The binder covers a surface of the nitrogen fixation protein NifZ, from Oceanospirillaceae, that is built from short strands and the loops around them. Leucines give the strands a nonpolar character, while the loops and a short helical segment carry aspartates and glutamates. The binder is a nanobody (VHH), and each variant is made from the running best and compared with it. No experiment stands behind the structures or binding outcomes described here; both are predictions.

Target sequence: MHELLDDPMAGEPEGPLLRCYPALQKGDVVFAATTLVNDGSIPGVEQNQILAEPGTMGMLVNAGHLEEDPAQELLLVGFHLPDGQLVMVTCLPDEISPDAPETALAGS

Starting design: QLQLVESGGGLVQAGGSMRLSCAASRNVGGFYVGWHRQAPGKQRELVAKIVLGRTMYADSVKGRFTISRDNTKNTVYLQMNSLKVEDTAVYYCAAFDMPTEELYWGQGTQVTVSS

Here is the predicted structure of the unmutated complex.
């Protein structure tokens, strides 16, 4: 998988992958924070089909920003559809949460 | 691969309007798509973007420029109203496909605003 504009040498730290969620790393479990739909760009999925709903578990595949637009962070998240198909969805930071959707954690 | 071709630039008087088009060789609905511009002697700057149905504009063009797209024509537009001399630049269409980490640029179209 190619990285975004930040393509550090293998093994060298570059700081957090995402500024909006600095503890997240590739491979981490994340959750949809809003309903995500296919706008027609995902092959094999109907346009406007729901890809994830708030609370749907996914996996962070990649994240970063363009140097030309450093304020816009993007997340690539893998979700399994109900039929088991894995889809890779480009998400905005407010569409994803690092925290499981539950009533409250003790001490939250 | 994705090819982007801008068109619609030219000379326009201040206060006038112009629409730029960016024709893509395939569907860019899931892409980050934006218009950037570069004035002589300045760095390229973001003007407007569409990311997953959300639009955002640089402060200098907010209220005057509108970005839109027509997925049936694989085309992204920049409607520029109330043009100012300061809007004079080469305008570039950009598209970024995050799954493949590929960034594509058009060759640019010149916009010249005369007073």
């Amino acid at each position: 998988m190619h990285e975004l504009l930040d393509d550090p040498m293998a093994g060298e730290p570059e700081g957090p992958l995402l500024r909006c969620y600095p503890a997240l790393q590739k491979g981490d479990v994340v959750f949809a924070a809003t309903t995500l739909v296919n706008d027609g760009s995902i092959p094999g999925v109907e346009q406007n089909q729901i890809l994830a709903e708030p609370g749907t578990m996914g996996m962070l595949v990649n994240a970063g920003h363009l140097e030309e637009d450093p304020a816009q962070e993007l997340l690539l998240v893998g979700f399994h559809l109900p039929d088991g198909q894995l889809v890779m969805v480009t998400c905005l930071p407010d569409e994803i949460s690092p925290d499981a959707p539950e009533t409250a954690l003790a001490g939250s | 691969q994705l090819q982007l071709v801008e068109s619609g630039g030219g000379l326009v008087q201040a206060g006038g309007s112009m629409r730029l088009s960016c024709a893509a060789s395939r569907n860019v609905g899931g892409f980050y798509v934006g218009w950037h511009r570069q004035a002589p002697g300045k760095q390229r700057e973001l003007v407007a973007k569409i990311v997953l149905g959300r639009t955002m504009y640089a402060d200098s063009v907010k209220g005057r420029f509108t970005i839109s797209r027509d997925n049936t024509k694989n085309t992204v537009y920049l409607q520029m109203n109330s043009l100012k001399v300061e809007d004079t630049a080469v305008y570039y269409c950009a598209a970024f496909d995050m799954p493949t980490e590929e960034l594509y640029w058009g060759q640019g179209t010149q916009v010249t605003v005369s007073s």

Numbering is sequential along each chain and follows no antibody scheme. Substituted residues always belong to the binder, and the partners they contact to the target.

The first variant changes Tyr32 to Glu in CDR1 and Glu101 to Asp in CDR3. Tyr32 lies against the target's Leu66, Asp69 and Leu74 and hydrogen-bonds to Asp69, while Glu101 hydrogen-bonds to Asn62. Against the starting design, predicted binding is judged worse. No reliable pose emerges. A carboxylate beside Asp69 may be repelled, although the two substitutions cannot be separated.

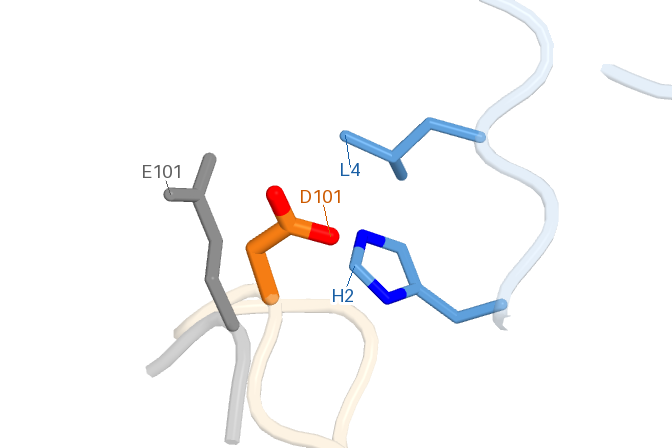
Glu101 to Asp, with the old binder laid onto the new pose, the old side chain in gray, the new in orange, and target His2 and Leu4 in blue. Each close-up shows one of several predicted models, with close polar atoms joined by dashes; some don't hold up in repeat predictions, and the text doesn't count them.

The next variant changes Gly53 to Gln in CDR2 and Leu103 to Ser in CDR3. Gly53 has no steady partner, and Leu103 only grazes the target's Glu68. Predicted binding improves greatly, and this becomes the running best. Gln53 rests against Val37 and Asp39, and Ser103 brushes Leu66. The binder's Phe96 also gains His65, and its Met98 gains Gly64 and a backbone hydrogen bond to Asn62. CDR3 may be seated more closely, but neither substitution can take the credit alone.

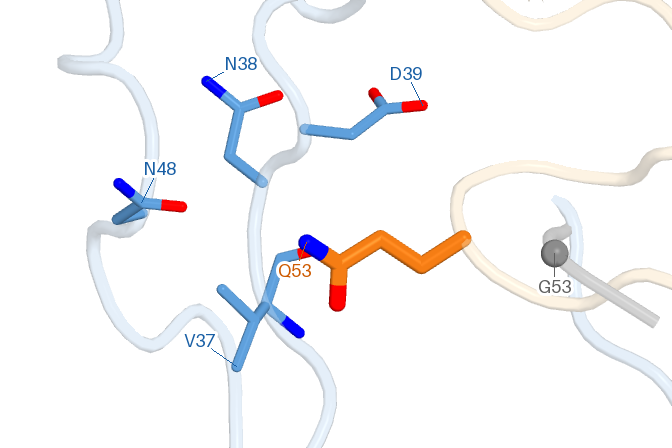
Gly53 to Gln, with target Val37, Asn38, Asp39 and Asn48.

Gly30 to His, in CDR1, is paired with Glu101 to Asn. In the running best, the Gly30 backbone hydrogen-bonds to the target's Thr90, and Glu101 to Asn62. The computed verdict is that the pair is inconsequential, and it is not kept. Both bonds survive and Asn101 adds one to the Ala63 backbone, while the binder's Met98 loses its packing against Asn62, so gain and loss may cancel.

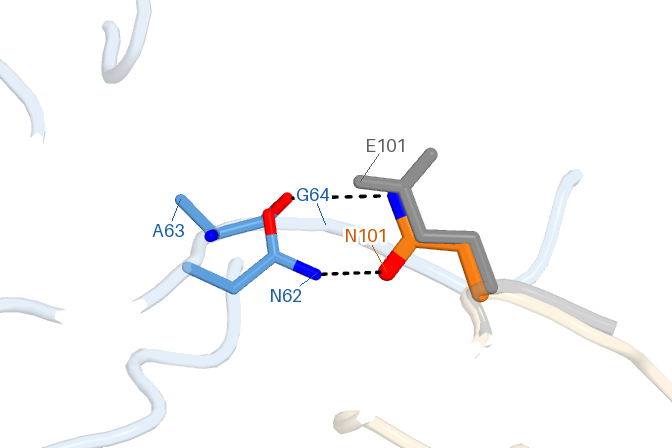
Glu101 to Asn, with target Asn62, Ala63 and Gly64.

Gly29 to Ile adds a branched side chain at a CDR1 position that only skims the target's Ser41. Set against the running best, the variant's predicted binding is judged far worse. The complex has no dependable arrangement, so contacts cannot explain the result. In this setting the loop may need the flexibility or small size of glycine.

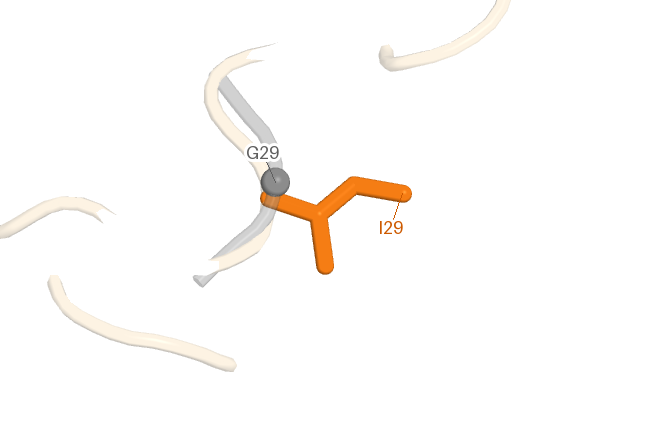
Gly29 to Ile, with the old binder laid onto the new pose and no target residue close enough to draw.

Tyr32 to Phe removes only the hydroxyl from a residue that sits against the target's Leu66, Asp69 and Leu74 and hydrogen-bonds to Asp69. Modelled binding suffers greatly, and the binder cannot be placed with confidence. Since the ring is retained, the hydrogen bond is the likely loss.

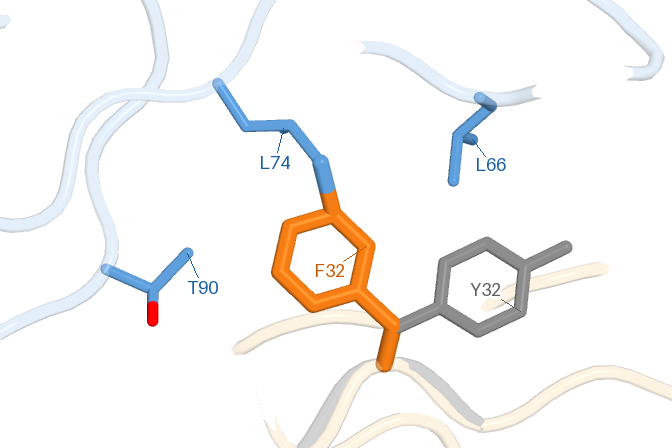
Tyr32 to Phe, with the old binder laid onto the new pose, and target Leu66, Leu74 and Thr90.

Gly29 to Gln is combined with Gln53 to Leu. The glycine lightly touches the target's Ser41, and Gln53 leans on Val37 and Asp39. The predicted effect is strongly detrimental, with no trustworthy pose. Bulk at position 29 may again be responsible, though leucine could also be a poor neighbour for the charged Asp39.

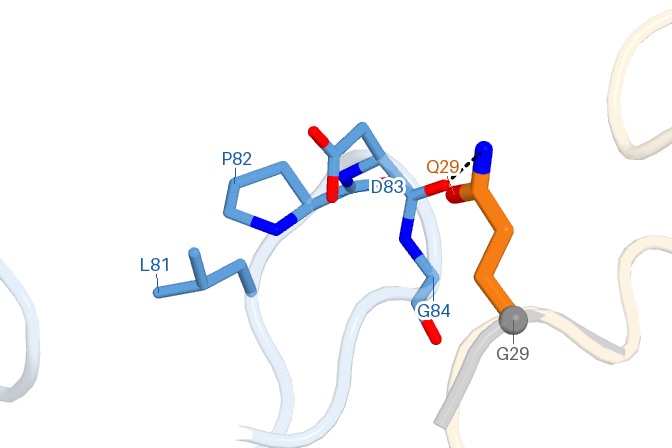
Gly29 to Gln, with the old binder laid onto the new pose, and target Leu81, Pro82, Asp83 and Gly84.

Glu101 to Trp puts a large aromatic group in place of the side chain that hydrogen-bonds to the target's Asn62. Compared with the running best, computed binding is judged far worse. The new contacts are uncertain. Asparagine was tolerated here alongside His30, which suggests that the size of tryptophan matters more than the lost charge.

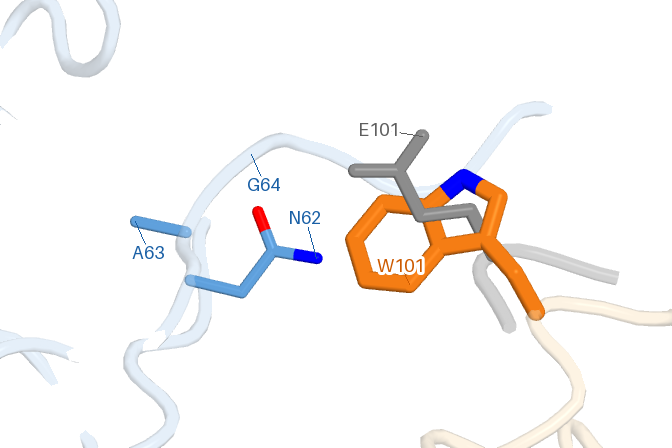
Glu101 to Trp, with target Asn62, Ala63 and Gly64.

Gly29 to Ile returns, now with Leu52 to Arg in CDR2. Gly29 has only its glancing contact with the target's Ser41, and Leu52 lies against Asp39. Predicted binding improves greatly, and both substitutions enter the running best. Ile29 covers Asp39, Gly40 and Ser41. Arg52 keeps the Asp39 contact, hydrogen-bonds to the Thr90 backbone and forms a salt bridge with Glu95, although the binder's Met98 loses its backbone bond to Asn62. Because Ile29 alone was harmful, arginine appears to make the difference, perhaps by anchoring CDR2 among the acidic residues so that the isoleucine can fit.

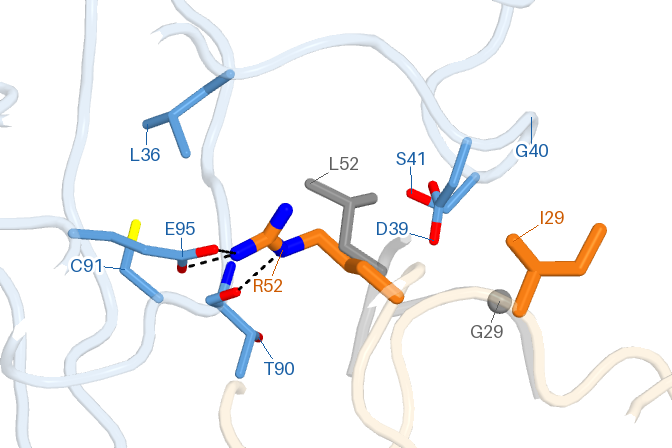
Leu52 to Arg and Gly29 to Ile, with target residues including Asp39, Ser41, Thr90 and Glu95.

Tyr32 to Asn comes with Ser103 to Trp. Tyr32 now contacts the target's Gln72 as well as Leu66, Asp69 and Leu74, while Ser103 just reaches Leu66. The computed verdict is strongly detrimental, and no pose is well supported. Asparagine is probably too short to replace both ring and hydroxyl, and tryptophan may crowd CDR3.

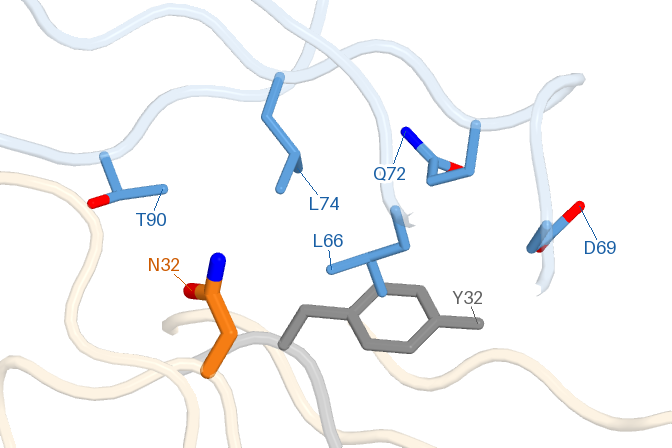
Tyr32 to Asn, with target Leu66, Asp69, Gln72, Leu74 and Thr90.

Another variant changes Arg52 to Leu and, in CDR3, Pro99 to Ala. Arg52 engages the target's Asp39, Thr90 and Glu95, and Pro99 rests on Leu76. Its predicted binding is judged far worse than that of the running best, and its placement is unresolved. It recreates the unfavourable pairing of Ile29 with Leu52, so the part played by proline remains unknown.

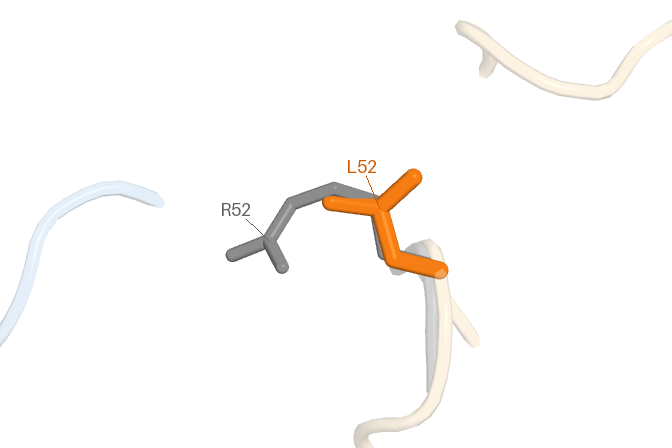
Arg52 to Leu, with the old binder laid onto the new pose and no target residue close enough to draw.

Tyr32 to Lys exchanges the ring that contacts the target's Leu66, Asp69, Gln72 and Leu74 for a flexible cation. Binding is expected to suffer greatly, and no convincing complex forms in the model. Lysine could in principle pair with Asp69, but charge apparently cannot replace a rigid ring that both covers leucines and positions a hydrogen-bond donor.

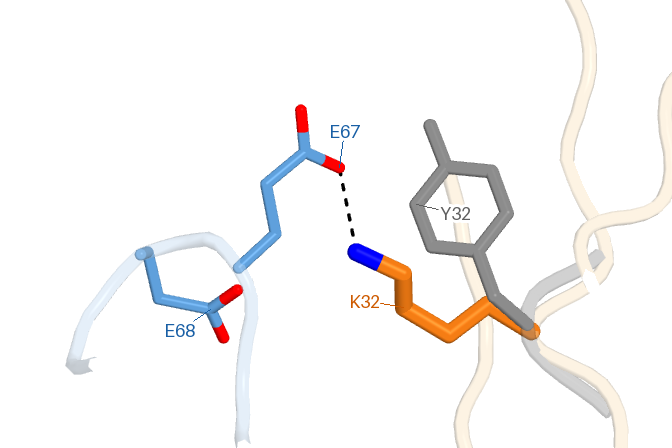
Tyr32 to Lys, with the old binder laid onto the new pose, and target Glu67 and Glu68.

Val51 to Asn and Arg52 to Tyr alter adjacent CDR2 positions. Val51 sits against the target's Leu74 and Leu92, and Arg52 holds Asp39, Thr90 and Glu95. The pair is predicted to be strongly detrimental and leaves the pose in doubt. Either a polar amide among leucines or the loss of the salt bridge could account for this.

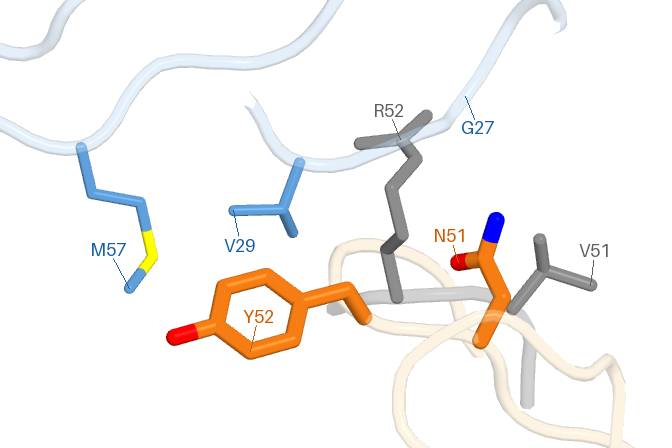
Arg52 to Tyr and Val51 to Asn, with the old binder laid onto the new pose, and target Gly27, Val29 and Met57.

Gly30 to Ser accompanies Arg54 to Phe in CDR2. The Gly30 backbone now hydrogen-bonds to the target's Asp39, while Arg54 lies along Leu92 and forms salt bridges with Asp94 and Glu95. Modelled binding is judged far worse, without a reliable pose. Phenylalanine cannot pair with the acidic helix, which seems the likelier cause, since position 30 accepted histidine in an earlier variant.

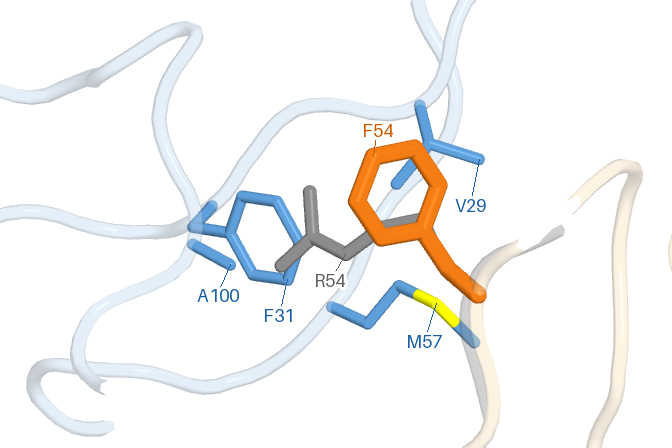
Arg54 to Phe, with the old binder laid onto the new pose, and target Val29, Phe31, Met57 and Ala100.

Lys49 to Asn and Met56 to Leu both fall in CDR2. Lys49 forms a salt bridge with the target's Asp69 and both packs against and hydrogen-bonds to Gln72, which Met56 scarcely reaches. Predicted binding suffers greatly. Asn49 finds no steady partner, and the binder's Tyr32, Phe96 and Met98 lose packing against Asp69, His65 and Gly64, respectively. Its Leu56 gains Leu92, Val51 gains Thr90 and Arg54 packs against Glu95, but these additions apparently cannot offset the loss of the lysine's polar bonds.

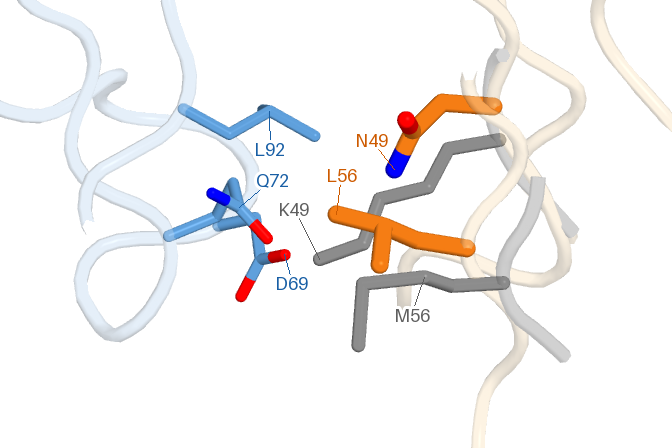
Lys49 to Asn and Met56 to Leu, with target Asp69, Gln72 and Leu92.

Met98 to Phe alters the CDR3 residue lodged among the target's strand residues Asn62, Ala63, Gly64, Leu74, Leu76 and Thr90. The computed verdict is detrimental. Phe98 keeps most of these partners, exchanging Asn62 for Leu75, and the binder's Tyr32 loses Gln72. The contacts change too little to explain much, though a rigid ring may fit less well than flexible methionine.

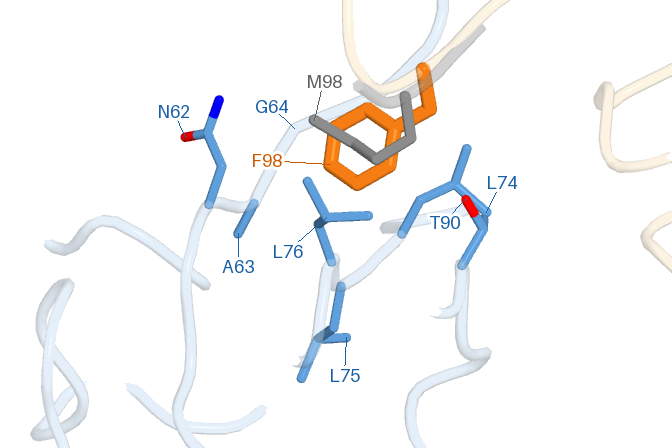
Met98 to Phe, with target residues including Asn62, Leu74, Leu75, Leu76 and Thr90.

Met56 to Glu is made together with Phe96 to Gln in CDR3. Met56 grazes the target's Gln72, and Phe96 lies over His65, Leu66 and Leu74. Against the running best, predicted binding is judged far worse, and the new contacts cannot be assigned. Glutamine probably covers the leucines poorly, and the added glutamate may be repelled by this acidic surface.

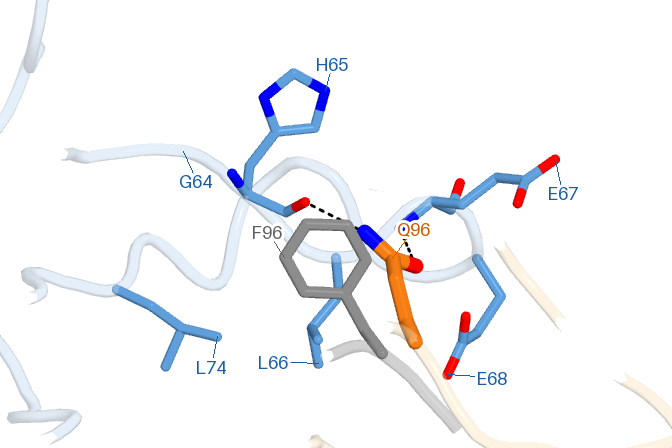
Phe96 to Gln, with target residues including His65, Leu66 and Leu74.

Ile29 to His is paired with Arg52 to Lys. Ile29 covers the target's Asp39, Gly40 and Ser41, and Arg52 engages Asp39, Thr90 and Glu95. Modelled binding is essentially unaffected, and the running best stands. His29 hydrogen-bonds to the Asp39 backbone and still touches Gly40 and Ser41. Lys52 keeps the Thr90 backbone bond and the Glu95 salt bridge and rests against Leu92, suggesting that either long cation can serve here.

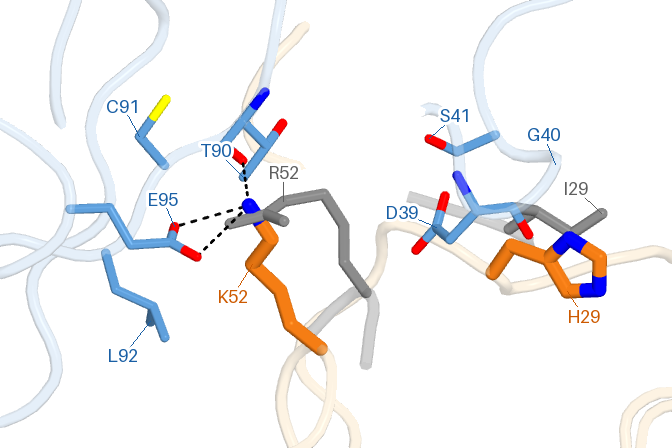
Arg52 to Lys and Ile29 to His, with target residues including Asp39, Ser41, Thr90, Leu92 and Glu95.

Gln53 to Gly restores the starting residue at a position that by now has no steady contact with the target. The predicted effect is beneficial, and the variant becomes the running best. Gly53 has no partner either, but the binder's Val51 gains Gln72 and its Arg52 gains a salt bridge with Asp39. Glycine may let CDR2 turn in a way that places its neighbours better.

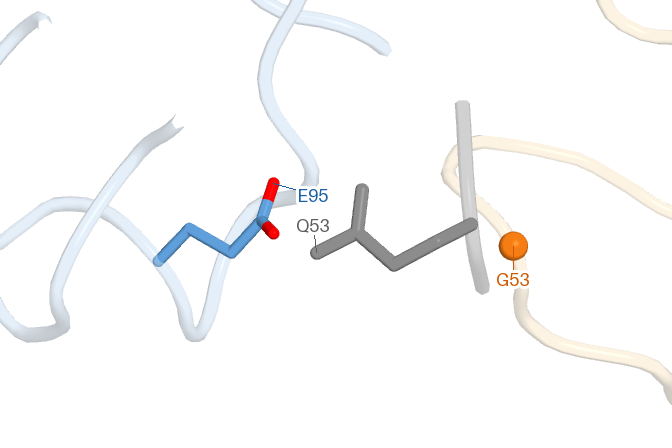
Gln53 to Gly, with target Glu95.

Arg54 to Lys is combined with Met98 to Tyr. Arg54 lies along the target's Leu92 and pairs with Asp94, while Met98 occupies its site on the strands around Ala63, Leu74 and Leu76. Computed binding is judged far worse. Lys54 keeps both contacts, and Tyr98 hydrogen-bonds to the backbones of Ala63, Gly64 and Leu74. However, the binder's Lys49 and Val51 lose packing against Gln72, and Arg52 loses its Asp39 salt bridge. The larger ring may shift the binder, in keeping with the result for Phe98, although a contribution from lysine cannot be excluded.

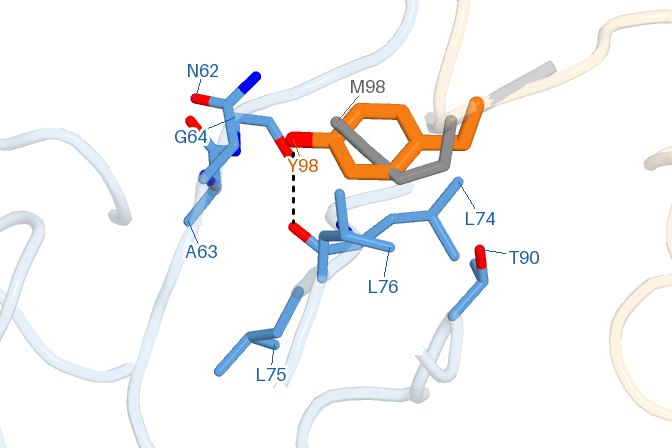
Met98 to Tyr, with target residues including Ala63, Gly64, Leu74 and Leu76.

The best design overall is the Gln53 to Gly variant, which is predicted to bind far better than the start. It differs from the start by Gly29 to Ile, Leu52 to Arg and Leu103 to Ser, and its interface is modelled with confidence.

Final design: QLQLVESGGGLVQAGGSMRLSCAASRNVIGFYVGWHRQAPGKQRELVAKIVRGRTMYADSVKGRFTISRDNTKNTVYLQMNSLKVEDTAVYYCAAFDMPTEESYWGQGTQVTVSS

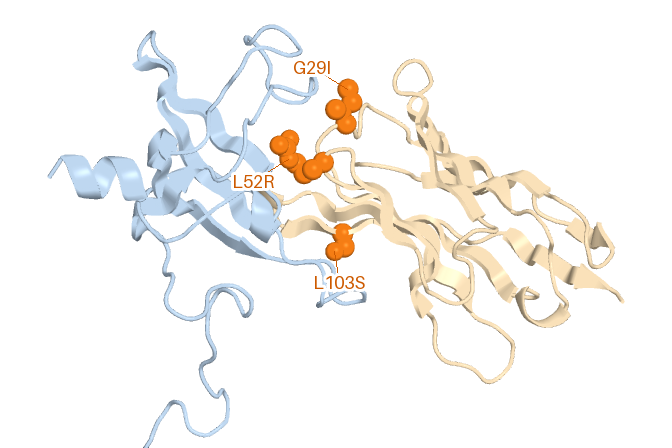
The whole final complex, with the target in pale blue, the binder in pale orange and the side chains that differ from the start as orange spheres.

On this surface of NifZ, the predictions favour a binder that meets the acidic residues with long cations from CDR2: Lys49 for Asp69, Arg52 for Asp39 and Glu95, and Arg54 for Asp94. Lysine also serves at position 52, at least alongside His29. The target's leucines are covered by the binder's nonpolar Val51, Phe96, Met98 and Pro99, with flexible methionine preferred to a ring at position 98. Tyr32 joins the two kinds of chemistry, with its ring against Leu66 and its hydroxyl bonded to Asp69, and no replacement tried is tolerated. The evidence is most direct for Tyr32 and Met98, since the other positions named here were changed only in pairs.

Around this core, the predictions favour Ile29 when Arg52 accompanies it, glycine at position 53 in that same setting, and a modest polar side chain at position 101 that can reach the target's Asn62. Ser103 is retained, though its own effect is never isolated. They disfavour tryptophan at position 101, polar replacements for the residues covering the leucines, and removal of the CDR2 cations. They also disfavour variants that add local contacts while loosening those elsewhere in the interface.